# Mutating a nanobody against a DUF1439 protein

The target was a DUF1439 domain-containing protein from Pseudomonadota.

Target sequence: MTSSKLHPARRTALRLTAAALGACLLSSCASVLGPRQVELPLHKLQSSLDKRFPINERLLDIFDVQLTRPQLSLVPDQDRVALAVDASVAPPFARAWAGNVAFSGRLYIDPGRAAVMMAEPRVDRLQLGNPDAERQLTRVANTLIDTVARDMPVYAFDQSDLRYAGVQFVPTRIQTTRTGLLVTLEPAK

Starting nanobody, numbered sequentially along the chain: QVQLVESGGGLVQAGDSLRLSCAASGRVESILLMAWFRQAPGKEREFVAAIVWAGDITYYADSVRGRFTISKDNAKNTVNLRMNSLKSEDTAIYYCAAVVPPAGFLLSPRRFYEYWGQGTQVTVSS

All structures and binding outcomes here were computed predictions, not measurements.

## Round 1: Ile31Val and Gly55Ser

Ile31Val in CDR1, paired with Gly55Ser in CDR2, underperformed the starting design in silico. Ile31 had only grazed target Thr143, and Gly55 target Gln136, yet the variant could not be placed reliably. Such faint contacts did not explain the setback, and both mutations were dropped.

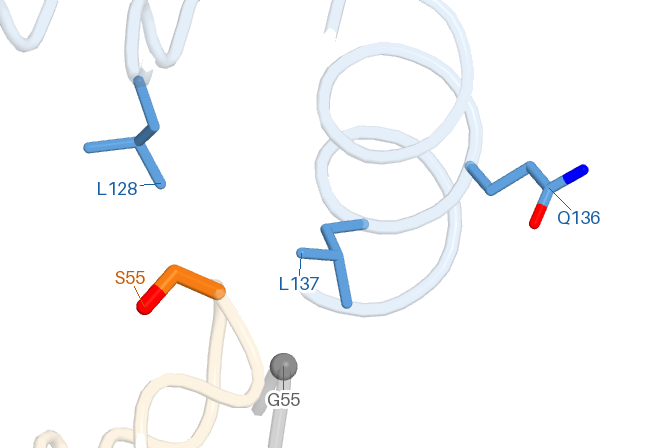
Gly55Ser is shown near target Leu128, Gln136 and Leu137, with the old side chain gray, the new one orange and target residues blue. These views use one predicted model apiece and draw its polar contacts as dashes; the text goes by what most predictions agree on, which may be fewer bonds.

## Round 2: Leu106Tyr

Leu106Tyr, in CDR3, was far inferior by the score and was discarded. The leucine had nestled against target Leu67, Leu83 and Phe103, whereas the variant had no dependable binding mode. This hydrophobic patch probably could not accommodate a larger ring tipped with a hydroxyl.

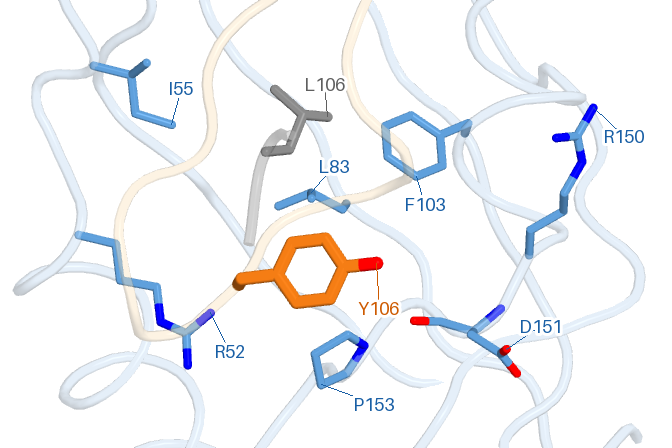
Leu106Tyr is laid onto the earlier pose, near target Arg52, Ile55, Leu83 and Phe103.

## Round 3: Glu114Leu

With Glu114Leu in CDR3, the nanobody underperformed heavily in silico. The glutamate had rested against target Leu60 and hydrogen-bonded to its backbone. A leucine side chain cannot make that bond, which may explain why the placement became uncertain. Glu114 stayed.

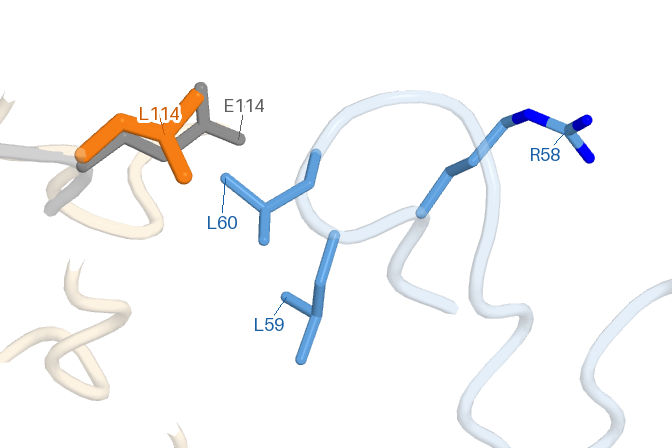
Glu114Leu is laid onto the earlier pose beside target Arg58, Leu59 and Leu60.

## Round 4: Phe112Asp

The CDR3 mutation Phe112Asp was also far inferior by the score. The phenyl ring had covered Glu57 and Leu59 on a target strand. Aspartate offered little nonpolar surface and would have brought negative charge near that glutamate, both plausible reasons why no convincing complex emerged. It was rejected.

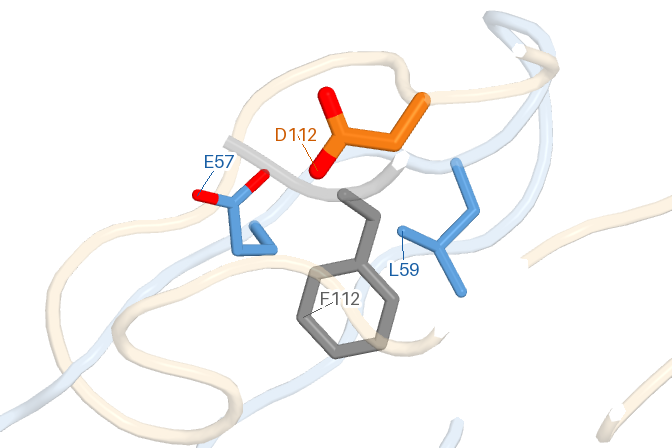
Phe112Asp is superimposed on the earlier pose next to target Glu57 and Leu59.

## Round 5: Gly104Leu

Gly104Leu, again in CDR3, underperformed by a wide margin in silico. Glycine had brushed target Thr147 and Met152, and the leucine variant found no trustworthy position. A bulky side chain may have crowded the loop here. The starting design remained the running best.

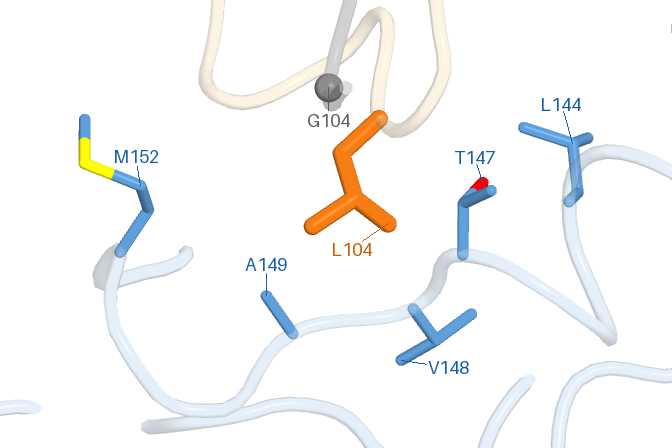
Gly104Leu appears among target Leu144, Thr147, Val148, Ala149 and Met152.

## Round 6: Ser30Arg and Ala54Ser

Ser30Arg in CDR1 and Ala54Ser in CDR2 together outperformed the starting design in silico and became the running best. Ser30 had skimmed target Thr143 and Asp146, while arginine lightly met Thr147. Position 54 shifted along the target helix, from Leu137 and Arg139 to Val140 and Thr143.

Binder Pro101 and Phe105 both gained contact with target Val148, although binder Leu106 left target Leu67. Binder Arg27 also no longer sat near the like charge of target Arg150. This reseating may have eased repulsion, but neither mutation could be credited alone.

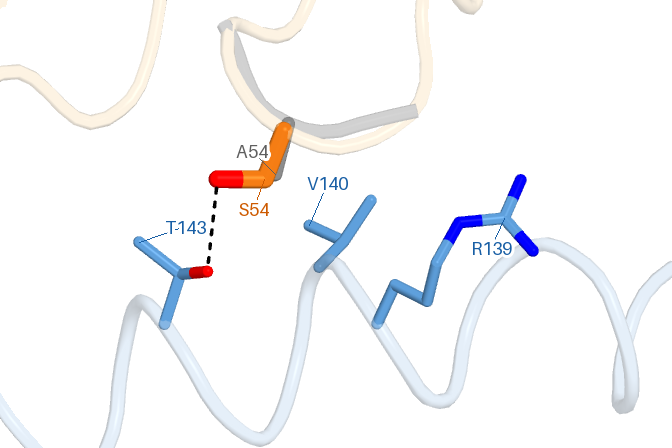
Ala54Ser is shown by target Arg139, Val140 and Thr143, with the old binder laid onto the new pose.

## Round 7: Ala35Val and Phe112Trp

Combining Ala35Val in CDR1 with Phe112Trp in CDR3 gave a design inferior to the running best by the score. Valine pressed on target Leu60, which alanine had only grazed, and tryptophan kept phenylalanine's contacts with target Glu57 and Leu59. However, binder Phe47 lost target Pro92, and binder Tyr59 lost target Phe63 and Pro91. The added bulk may have tilted the nanobody, and neither mutation was kept.

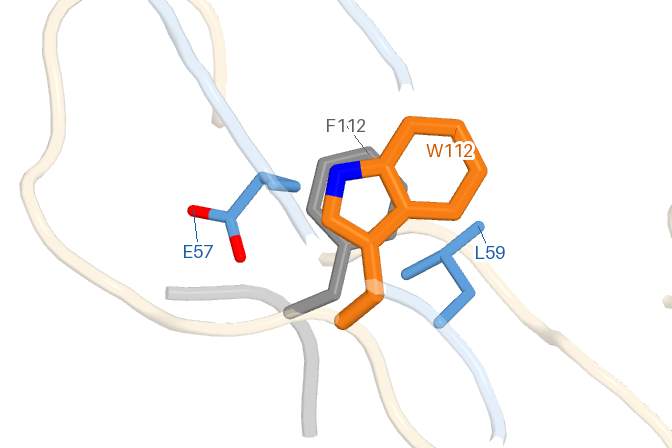
Phe112Trp is drawn against target Glu57 and Leu59.

## Round 8: Gly104Ser and Tyr113Lys

The CDR3 pair Gly104Ser and Tyr113Lys was superior by the score and was carried forward. Gly104 had by then formed a backbone hydrogen bond with target Val148, whereas serine lay against target Pro153. Neither residue at position 113 engaged the target steadily.

Binder Phe105 and Ser108 gained backbone hydrogen bonds to target Arg52, and binder Leu107 reached target Tyr155, while binder Leu106 lost target Phe103. Serine may have been small enough to fit where leucine had not, though its contribution was not separated from the lysine's.

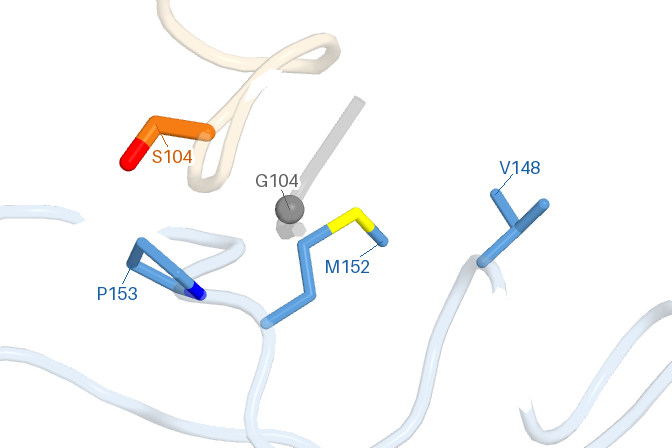
Gly104Ser is shown with target Val148, Met152 and Pro153.

## Round 9: Val28Thr

Val28Thr, in CDR1, underperformed the running best in silico and was set aside. Neither residue made lasting contact with the target, yet binder Leu106 lost its hold on target Phe53 and Met152. The contacts did not reveal how the effect reached CDR3.

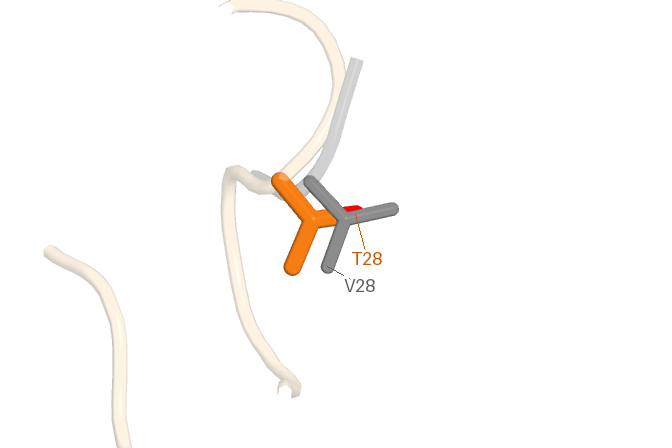
Val28Thr is shown with no target residue close enough to draw.

## Round 10: Pro109Val

By the score, Pro109Val in CDR3 was inferior, so proline stayed. Its marginal contact with target Arg52 disappeared with valine. Binder Ser104 also left target Pro153, and binder Phe105 and Ser108 lost their backbone hydrogen bonds to target Arg52. Proline's rigid ring had probably held the loop in a shape suited to those contacts.

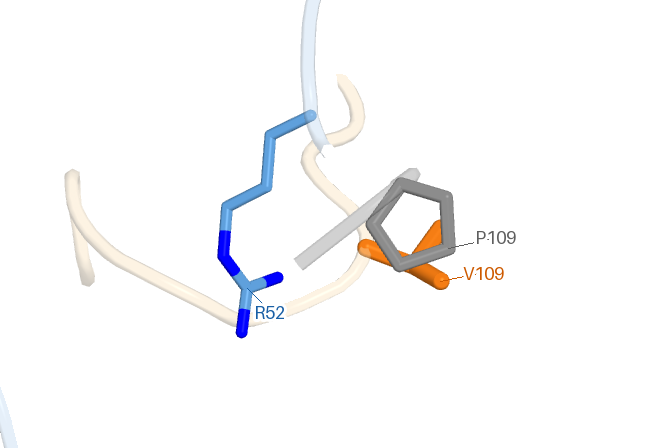
Pro109Val is drawn beside target Arg52.

## Round 11: Ser108Thr

The neighboring mutation Ser108Thr underperformed in silico and was not retained. Serine's backbone had hydrogen-bonded to target Arg52, which threonine only brushed. Binder Leu107 picked up a backbone bond to that arginine, but binder Phe105 lost its own, along with its contact to target Val148. Threonine's branched side chain may have distorted the turn.

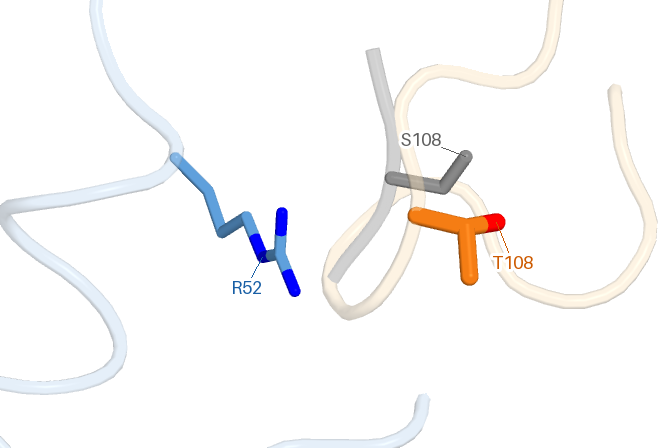
Ser108Thr appears next to target Arg52.

## Round 12: Tyr59Arg

Tyr59Arg, in CDR2, proved far inferior by the score and was abandoned. The tyrosine had lain against target Phe63 and the loop residues Pro91, Pro92 and Ala94. With arginine, the model settled on no credible arrangement. A flexible, charged chain was probably a poor substitute for a flat ring on this nonpolar surface.

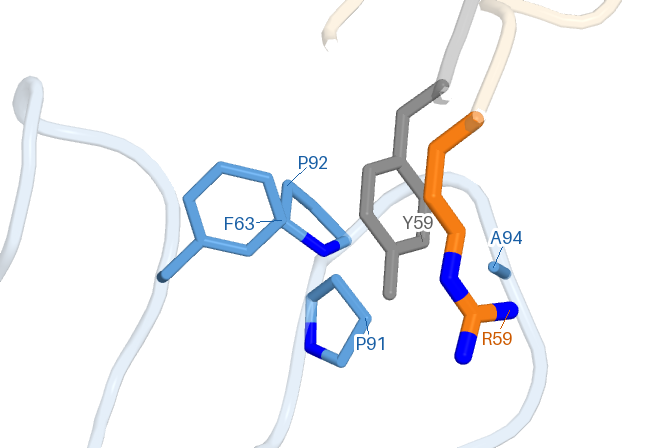
Tyr59Arg is shown among target Phe63, Pro91, Pro92 and Ala94.

## Round 13: Phe105Ile

Phe105Ile in CDR3 outperformed the running best in silico and replaced it. Phenylalanine had touched target Ile55, Val148 and Met152 and made a backbone hydrogen bond to Arg52. Isoleucine kept only Val148, and binder Ser108 also lost its bond to target Arg52.

In exchange, binder Ser104 met target Met152 and hydrogen-bonded to the backbone of Pro153, while binder Leu106 settled against target Leu83. The smaller hydrophobic residue apparently let its neighbors fit better, even as it lost contacts itself.

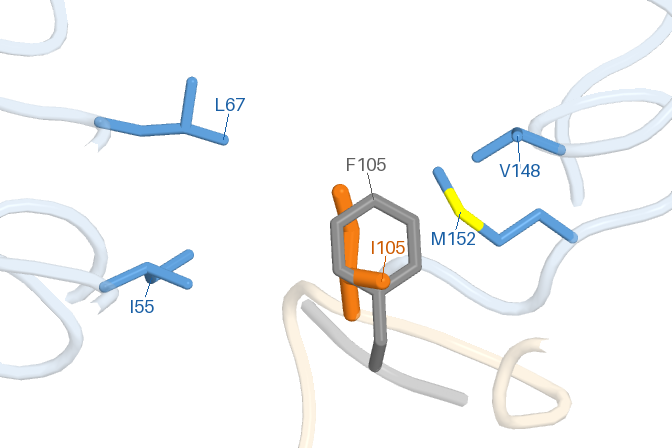
Phe105Ile is drawn with target Ile55, Leu67, Val148 and Met152.

## Round 14: Ser104Gly and Leu107Ser

Ser104Gly with Leu107Ser, both in CDR3, underperformed severely in silico, and both were discarded. Glycine gave up serine's hydrogen bond to target Pro153 and only skimmed Val148 and Met152. Leu107 had spanned target Pro153, Val154 and Tyr155, whereas serine there reached just Met152. Binder Leu106 also lost target Leu83, and binder Arg110 lost target Ile55. Trimming both side chains probably loosened the loop, though their shares were unresolved.

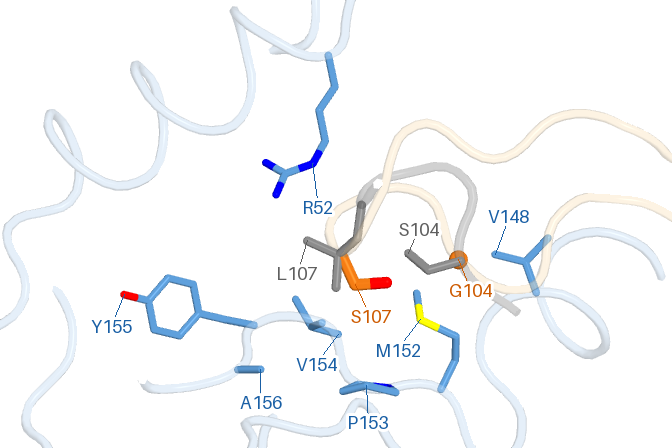
Leu107Ser and Ser104Gly are shown near target Arg52, Val148 and the stretch from Met152 to Ala156.

## Round 15: Asp56Gly

Asp56Gly, in CDR2, was superior by the score and was adopted. Neither residue touched the target consistently, but binder Ile57 moved from target Val140 to Gln136. Binder Ile105 gained target Met152 as binder Ser104 lost it, and binder Leu32 left target Leu144. Glycine may have relaxed the CDR2 turn, but the contacts gave no clear explanation.

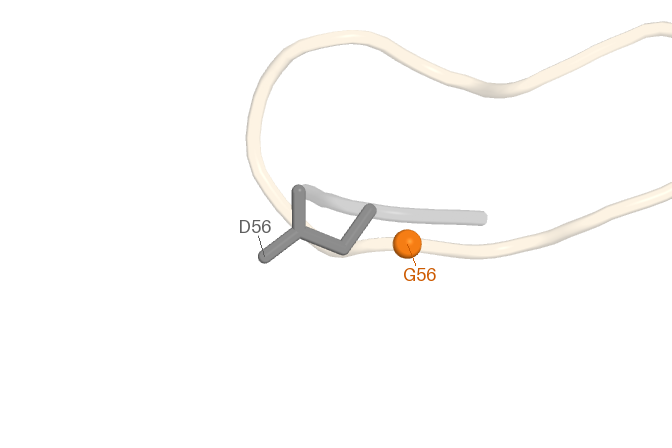
Asp56Gly is shown without target residues, none being close enough to draw.

## Round 16: Arg30Lys

Arg30Lys in CDR1 was roughly level with the running best in silico. Both side chains hydrogen-bonded to the backbone of target Thr147, suggesting that either long, basic donor could serve. Arginine was retained.

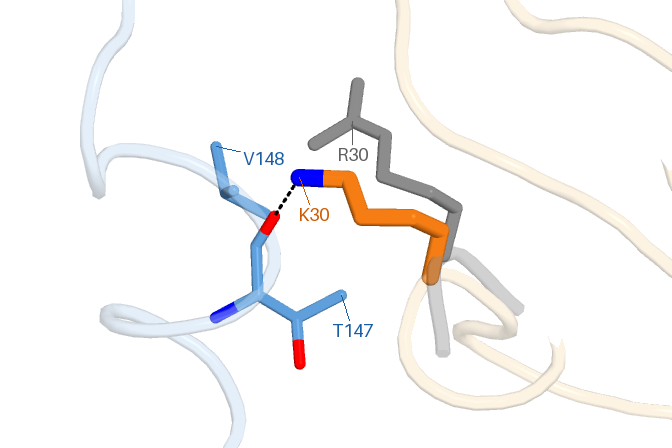
Arg30Lys is drawn near target Thr147 and Val148.

## The final design

The overall best came from round 15 and carried Ser30Arg, Ala54Ser, Asp56Gly, Gly104Ser, Phe105Ile and Tyr113Lys. It far outperformed the starting nanobody in silico, with a confidently predicted interface.

Final sequence: QVQLVESGGGLVQAGDSLRLSCAASGRVERILLMAWFRQAPGKEREFVAAIVWSGGITYYADSVRGRFTISKDNAKNTVNLRMNSLKSEDTAIYYCAAVVPPASILLSPRRFKEYWGQGTQVTVSS

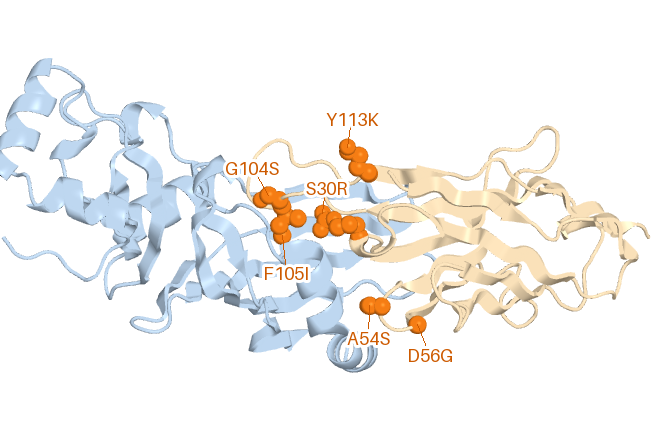
The final complex shows the target in pale blue, the binder in pale orange and side chains that differ from the start as orange spheres.

## What this target wants from a binder

The predictions favored a CDR3 tip with compact hydrophobic side chains. Binder Ile105 met target Val148 and Met152, Leu106 met target Phe53, Leu83, Met152 and Val154, and Leu107 covered target Pro153 through Tyr155. Hydrogen bonds ran from the backbones of both leucines to target Arg52, and from the small, polar binder Ser104 to target Pro153. Binder Ser108 and Pro109 appeared to support this shape.

A second patch centered on target Leu59 and Leu60, enclosed by binder Phe37, Ala97, Val99, Phe112 and Trp116. At its edges, binder Glu114 bonded to the backbone of target Leu60, and binder Arg110 formed a salt bridge with target Glu57. Nearby, the aromatic binder residues Phe47 and Tyr59 covered target Ile62, Phe63 and the loop from Pro91 to Ala94. Along the target helix, either arginine or lysine at binder position 30 reached Thr147.

The predictions disfavored charged replacements for binder Tyr59 and Phe112, bulkier residues such as Leu104 or Tyr106, loss of the Glu114 hydrogen bond, and even modest changes at 108 and 109. Paired mutations also counseled against enlarging 35 and 112 together or trimming 104 and 107 together.